# Shaping an antibody Fv against a HicB-like antitoxin

The target is a HicB-like antitoxin domain-containing protein from Acidobacteriota: MKSVRKNRNGRVRKPEVPVTIGKYTFNVIITPNDPDGYLVTCPALPGLVTQGDTLEEAREMAADALACHLESMIEDGLPIPDDLTFITPVSVKVA

The starting binder is an antibody Fv: VH: EVQLQQSGPELEKPGASVKISCKASGYTFTNKNMNWVKQSNGKSLEWIGNIFPRRGKTSYNQKFKGRATLTVDKSSSTAYMQLKSLTSEDSAVYYCARSDGSGGALDYWGQGTTLTVSS VL: DIQMTQSPASLSASVGETVTITCRASKNIAKALAWYQQKQGKSPQLLVYNADKLAEGVPSRFSGSGSGTQFSLKINSLQPEDFGSYYCQHSIGGRATFGGGTKLEIK

A model of the two together, with the target as the first chain:
Amino acid sequence: MKSVRKNRNGRVRKPEVPVTIGKYTFNVIITPNDPDGYLVTCPALPGLVTQGDTLEEAREMAADALACHLESMIEDGLPIPDDLTFITPVSVKVA
Amino acid sequence: EVQLQQSGPELEKPGASVKISCKASGYTFTNKNMNWVKQSNGKSLEWIGNIFPRRGKTSYNQKFKGRATLTVDKSSSTAYMQLKSLTSEDSAVYYCARSDGSGGALDYWGQGTTLTVSS
Amino acid sequence: DIQMTQSPASLSASVGETVTITCRASKNIAKALAWYQQKQGKSPQLLVYNADKLAEGVPSRFSGSGSGTQFSLKINSLQPEDFGSYYCQHSIGGRATFGGGTKLEIK
């Protein structure tokens, strides 16, 4: 088996210099949970799941979870995906 | 190869404090969360808390808040858990365990450190 | 706070049988659920993450399923090395709560 890490799993080896600092924006979905609290998910990052007791806490937890998740991806040499999620209301009339 | 090497067994008296270490190797220590888990009677698993070494951010199980303190030494890639005001209920095996990113699954575990608290 | 209810607490089965262990969350956790195996005297080892994804090196006879509040770990064609304890864990929001565990014993 070859020991070339780049070819084995497609990862690019992270450079030895400090991690890249950047601003990233992702859409999160915050929904009320039952019996209480708010569940946070991220369509572009399916492994990212968090929560808050209030909507404001849920936003704060989302920001923290995103930062931690993206830093881990950068360490692993994974490309940061573009968030291609569109969120739009759609109104319909039902017969 | 990711390895988490914990410090050896501890014997303490009630009311004392203990500090358990977990030395990490095989990955970039500052980019993954380090978690601590208590196992009582060889069965029950309880999450104590975690720390993200890059920013030093900690989260604690409410049961342990105020008694457990999680720290890191980035230069030695070592995580520490200090537990104070020990009682016999603290006798257990303690694990460090790594998680990806936002505190997900615990993908690598230390060998465990046995703590015995007896008068 | 999110509680995890795991069942059964113990289970006896023979080599070659198929078993299922279940875990219920007190709140919706989407797919933020992991499964661990712990053999006697050893540290837990990750089997499944994100509810249905096998960790590296885990045999395909293991499978996880579920989303929301109901989750299952299925072990097809039990092998002698599969006996031990199994735990579910939610990993939502930088916190973790474990289920009570299932001891899988040889019949």

The site has two parts. A helical stretch presents the acidic target residues D64, E71, E75 and D76 to the heavy chain (HC). The light chain (LC) meets the target's N33–D36 loop and strand residues L39, V49, T50 and Q51.

Binder residues carry an HC or LC prefix and are numbered sequentially along each chain; unprefixed residues belong to the target. All structures and effects on binding described here are inferred by computation rather than observed.

## Step 1

What do HC N31→S in CDR-H1 and HC S102→L in CDR-H3 do to the starting design?

Predicted affinity rises, and this becomes the running best. HC S31 keeps the asparagine's contact with E75 and adds hydrogen bonds to D76 and, through its backbone, S72. HC L102 rests against L48 and H69, where serine only grazed the surface. Nearby, HC T30 gains a hydrogen bond to E75. Either the polar fit or the added nonpolar contact could explain the gain.

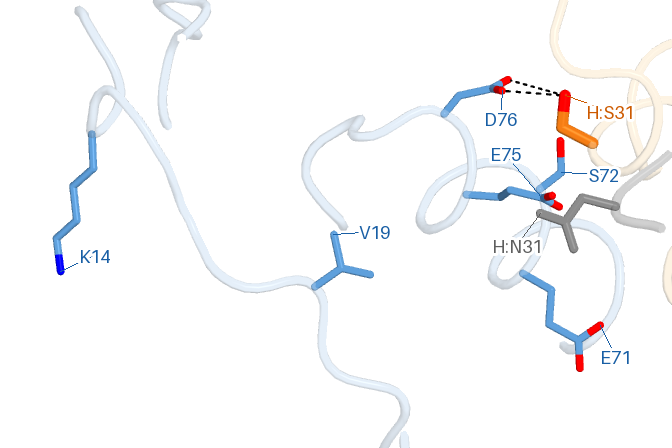
HC N31→S is shown near target S72, E75 and D76, with the old side chain gray, the new one orange and target residues blue. In every panel, a dashed line is a polar contact in that particular model; the text follows the consensus of the predictions, so the two can differ.

## Step 2

How does HC R55→I in CDR-H2 compare with the running best?

It is predicted to be deleterious and is dropped. Arginine forms a salt bridge with E71, whereas isoleucine finds no lasting partner. The binder shifts, HC T28 and HC T30 lose E75, and HC R54 no longer lies against E71. A long, positive side chain here probably helps anchor the neighboring loops on the acidic helix.

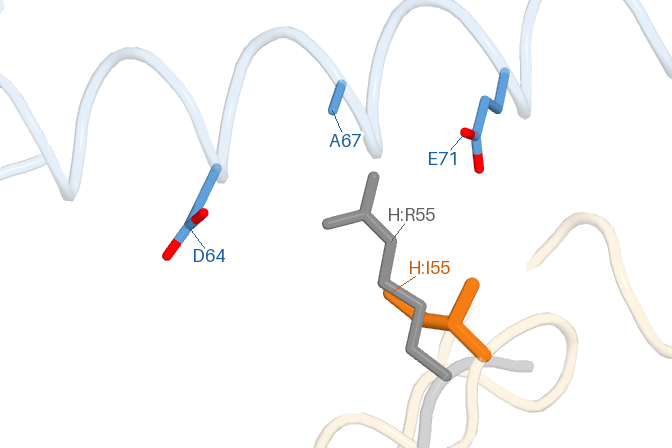
HC R55→I is shown with target D64, A67 and E71.

## Step 3

What follows from HC K57→R, also in CDR-H2?

The mutation is predicted to be neutral, so lysine stays. Both side chains form a salt bridge with D64, suggesting that either positive group serves.

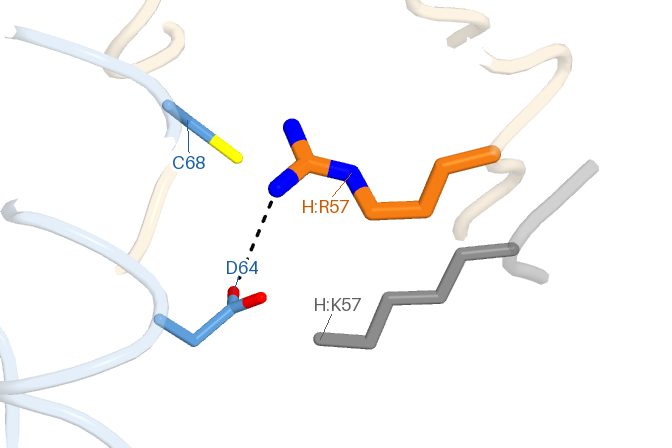
HC K57→R appears beside target D64 and C68.

## Step 4

What happens when HC S31→N joins LC I29→Q in CDR-L1 and LC I92→V in CDR-L3?

Predicted affinity falls, and the running best stands. Restoring asparagine removes the hydrogen bond to D76. The HC K32 salt bridge to D76 and the HC T30 bond to E75 also go, although HC L102 gains a backbone bond to V49. Both LC positions keep their previous contacts. The weakened CDR-H1 network is the likeliest cause, though this step does not isolate it.

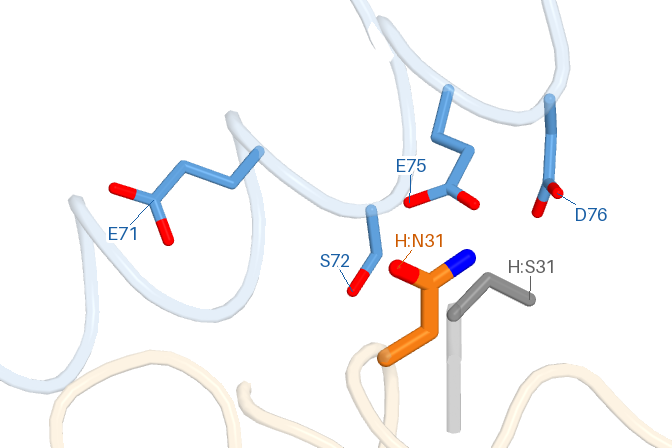
HC S31→N is shown with target E71, S72, E75 and D76.

## Step 5

How does the design fare with HC S31→Q, HC L102→H and, in CDR-L1, LC K27→L?

Predicted affinity decreases sharply, and all are discarded. The complex cannot be modelled reliably, so the new contacts are unknown. Previously, HC S31 bonded to S72 and D76, HC L102 lay against L48 and H69, and LC K27 formed a salt bridge with D36. Disturbing both parts of the site at once may be too much.

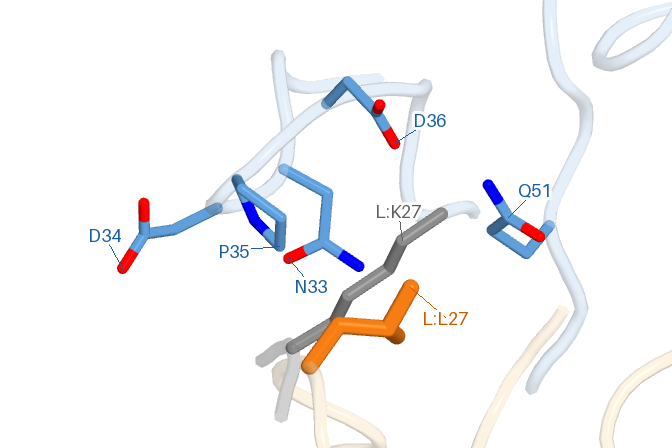
LC K27→L appears with target N33, D34, P35 and D36.

## Step 6

What is the effect of HC L102→M with LC I29→F?

The pair is predicted to be deleterious and is not kept. Methionine retains leucine's contacts with L48 and H69 and adds G47. Phenylalanine, like isoleucine, only brushes L39 and V49, but neighboring LC N28 loses its contact with L39. The bulky ring may distort CDR-L1, though the contacts give no firm explanation.

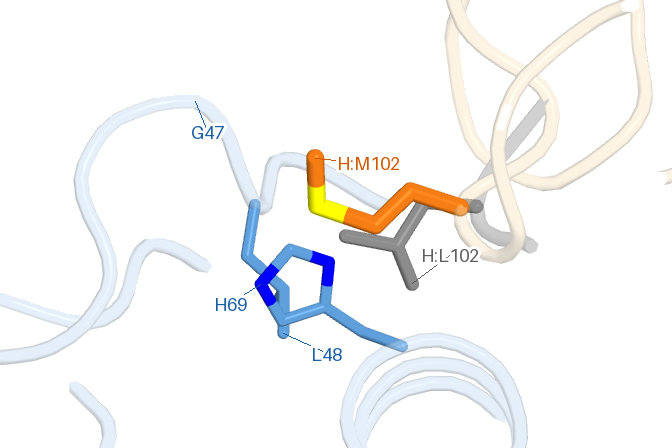
HC L102→M is shown near target G47, L48 and H69, with the old binder overlaid on the new pose.

## Step 7

Where do HC S31→G, HC F52→Y in CDR-H2 and LC A30→T in CDR-L1 lead?

Predicted affinity falls, leaving the running best unchanged. Glycine gives up the hydrogen bonds to S72 and D76. HC Y52 keeps the ring contact with C68 and adds a hydrogen bond to E71. LC T30 settles against L39, which alanine scarcely reached, while LC N28 loses it. The losses plausibly outweigh the tyrosine's new bond.

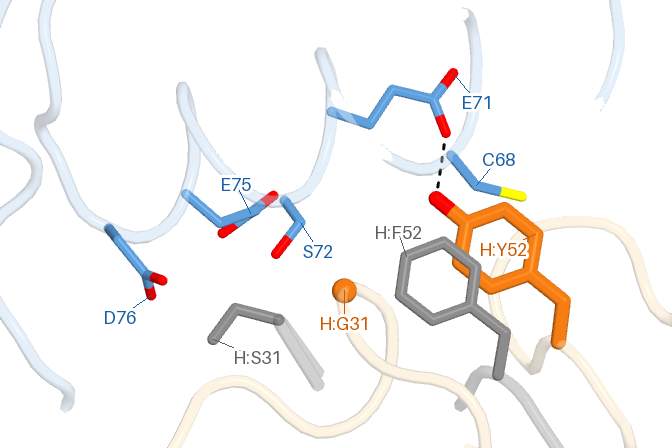
HC S31→G and HC F52→Y are shown with target C68, E71, S72 and D76.

## Step 8

What comes of HC T30→I, HC F52→N and LC N28→H?

Together they are predicted to be neutral, and none is adopted. Isoleucine loses threonine's hydrogen bond to E75, and HC N52 hardly reaches C68, while HC L102 gains contact with M73. LC H28 still touches L39 and bonds to N33 through its backbone, an interaction that needs no particular side chain. The contacts do not make clear why the losses cost so little.

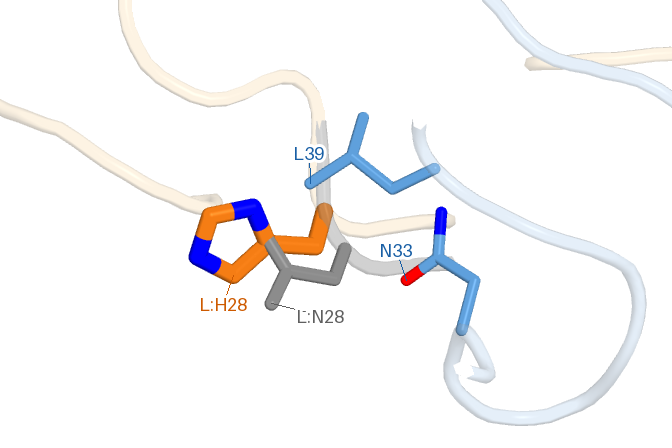
LC N28→H appears beside target N33 and L39.

## Step 9

How do the CDR-H2 mutations HC F52→I and HC R54→N perform with LC N28→D?

Predicted affinity decreases, so the set is dropped. HC I52 still touches C68, and LC D28 preserves the contacts with N33 and L39. HC N54, however, loses arginine's salt bridges to E71 and E75, and CDR-H1 loses hydrogen bonds to E75 and D76. New bonds from HC K32 to S72 and LC K27 to D36 apparently cannot offset the missing charge.

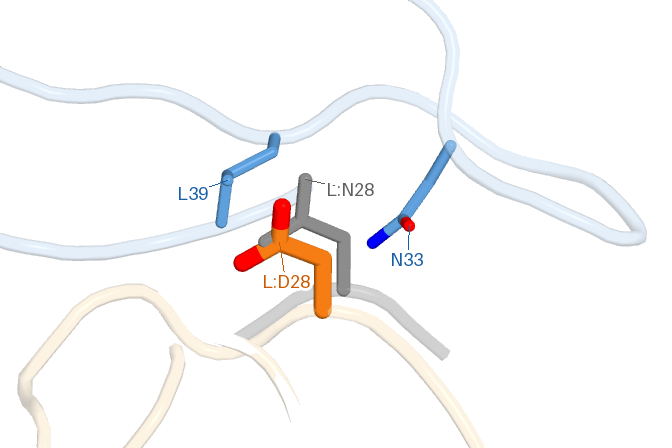
LC N28→D is shown with target N33 and L39.

## Step 10

What does LC I92→V do alone?

Predicted affinity increases, and valine joins the running best. It covers V49, T50 and Q51 just as isoleucine did, while LC K27 gains a hydrogen bond to the D36 backbone. The smaller branched side chain may let the LC sit more snugly. This also suggests that the decline in step 4 came from the accompanying mutations.

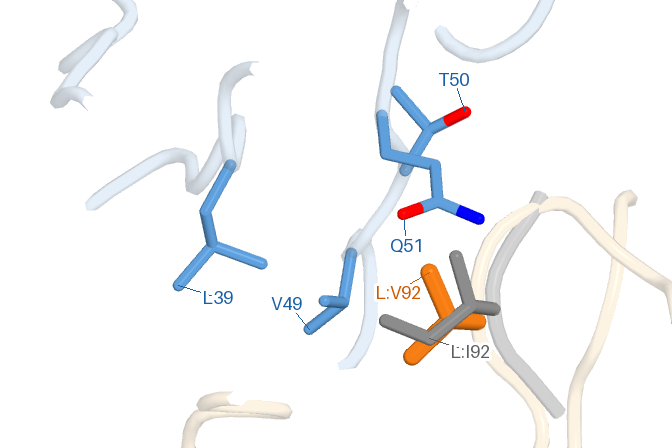
LC I92→V is shown against target L39, V49, T50 and Q51.

## Step 11

What results from HC G101→R and HC L102→A in CDR-H3, together with LC K27→T?

The combination is predicted to be deleterious and is set aside. Unlike glycine, HC R101 engages H69 and M73 and forms a salt bridge with D76. HC L102 has only a glancing contact in the running best, as does its replacement. LC T27 hydrogen-bonds to N33 and the D34 backbone but gives up lysine's salt bridge to D36. HC T30, HC S31 and HC R55 also lose polar links to E75, D76 and E71, respectively, so the new contacts seem to come at the expense of established ones.

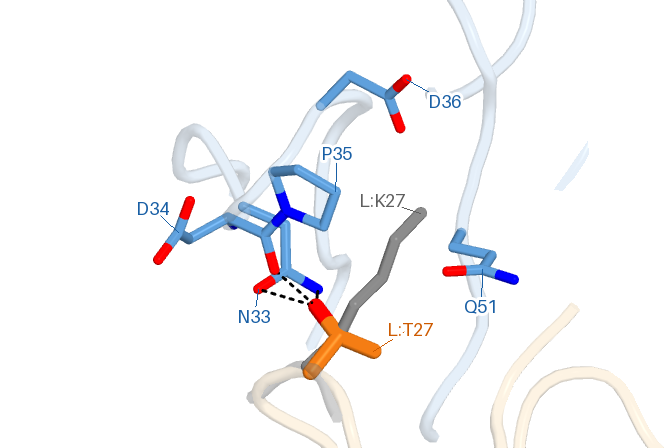
LC K27→T is shown near target N33, D34, P35 and D36.

## Step 12

What if LC K27→T comes instead with HC K57→R and, in CDR-L3, LC G93→A?

Predicted affinity falls again, and nothing carries forward. HC R57 keeps the D64 salt bridge, and LC A93 keeps the backbone bond to V49 while adding contact with T50. Threonine once more trades D36 for N33 and D34 hydrogen bonds. Since HC K57→R alone is predicted to be neutral, the lost LC charge is the leading suspect, though alanine may contribute.

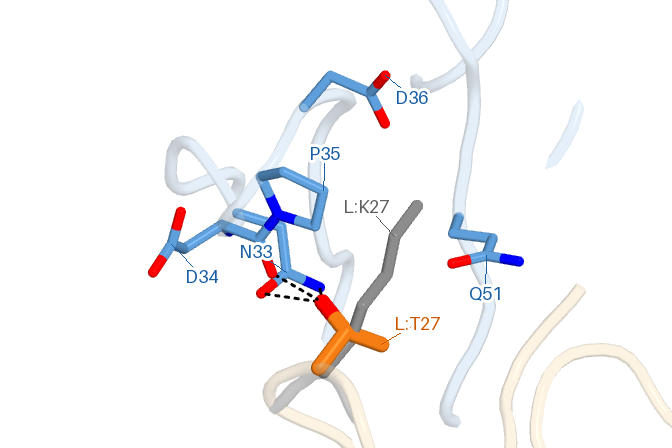
LC K27→T appears with the target's N33–D36 loop and Q51.

## Step 13

How does the binder respond to HC K32→R in CDR-H1, plus HC G101→L and HC L106→M in CDR-H3?

Predicted affinity stays about level, and the running best is retained. Arginine preserves the D76 salt bridge, and neither residue at HC 106 holds the target. HC L101 adds a backbone bond to H69 and lies against H69, S72, M73 and L78. The contacts do not explain why this broader footprint brings no gain.

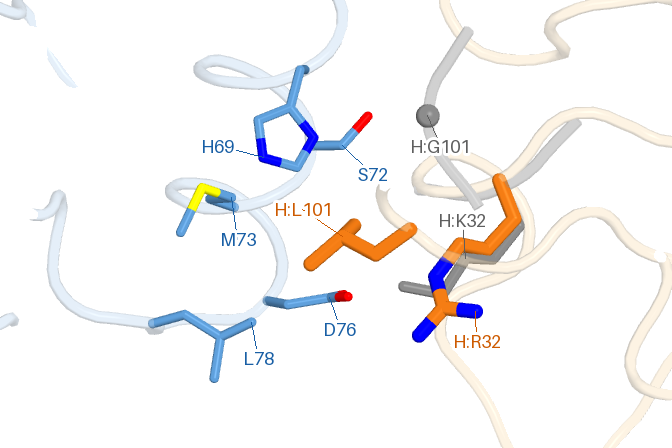
HC G101→L and HC K32→R are shown near target H69, M73, D76 and L78, with the old binder overlaid on the new pose.

## Step 14

What changes with HC R54→L, HC R55→H and LC A30→P?

Predicted affinity decreases, and the mutations are dropped. Leucine touches E71 and E75 but cannot keep the E75 salt bridge. Histidine offers a hydrogen bond to E71 in place of salt bridges to D64 and E71. Proline contacts L39 rather than V49, while LC N28 loses L39 and LC K27 loses its bond to the D36 backbone. Removing CDR-H2 charge probably hurts, as in steps 2 and 9, but the altered CDR-L1 may share the blame.

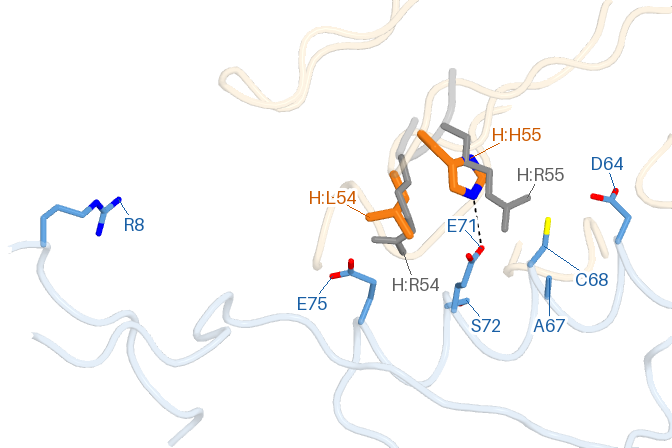
HC R54→L and HC R55→H are shown with target D64, C68, E71 and E75.

## Step 15

What do HC F52→Y and HC G56→D in CDR-H2 do alongside HC G101→Y?

The set is predicted to be beneficial and is kept. HC Y52 stays against C68 and adds a hydrogen bond to E71, presumably through its hydroxyl. HC Y101 rests on H69 and bonds to it through the backbone, where glycine only grazed it. HC D56, like the glycine before it, makes no stable contact. The tyrosines are plausible contributors, but neither is tested alone.

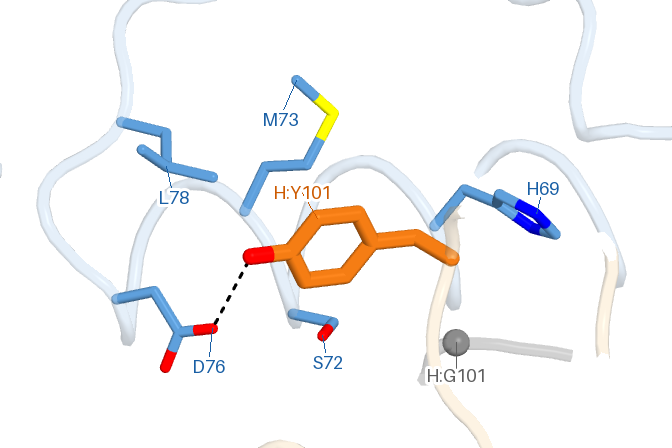
HC G101→Y is shown with target H69, S72, M73, D76 and L78.

## The resulting design

Step 15 gives the overall best, with predicted affinity far above the start and a confidently modelled interface. It carries HC N31→S, HC F52→Y, HC G56→D, HC G101→Y, HC S102→L and LC I92→V.

Its sequence is: VH: EVQLQQSGPELEKPGASVKISCKASGYTFTSKNMNWVKQSNGKSLEWIGNIYPRRDKTSYNQKFKGRATLTVDKSSSTAYMQLKSLTSEDSAVYYCARSDYLGGALDYWGQGTTLTVSS VL: DIQMTQSPASLSASVGETVTITCRASKNIAKALAWYQQKQGKSPQLLVYNADKLAEGVPSRFSGSGSGTQFSLKINSLQPEDFGSYYCQHSVGGRATFGGGTKLEIK

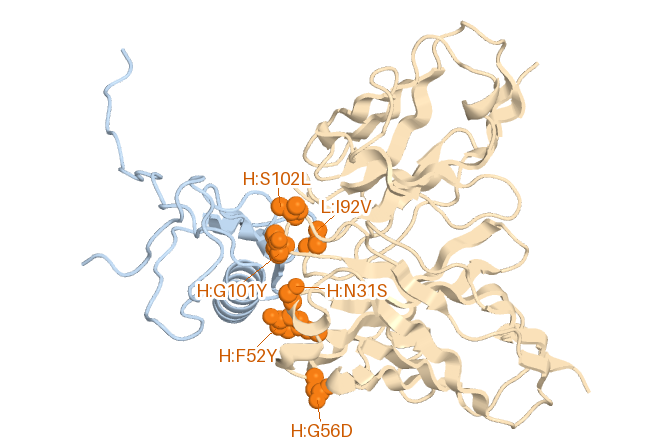
The whole final complex is shown with the target pale blue, the binder pale orange and side chains that differ from the start as orange spheres.

## What this target wants

The predictions favor positive side chains facing the acidic helix: HC R54 and HC R55 around E71, E75 and D64, lysine or arginine at HC 57 for D64, and a basic residue at HC 32 for D76. They also favor designs with a small hydrogen-bonding serine at HC 31. Tyrosines at HC 52 and HC 101 cover C68 and H69, although their benefit, like that of HC L102, appears only in combination.

On the other part of the site, the favored design has LC K27 paired with D36, a compact valine at LC 92 over V49–Q51, and alanines at LC 30 and LC 32 against V49. LC N28 and LC G93 supply backbone hydrogen bonds.

The predictions argue against removing CDR-H2's positive charges and, less directly, against replacing LC K27 or HC S31, altering LC I29 or enlarging LC A30. They favor added contacts only when the existing salt bridges and hydrogen bonds largely survive.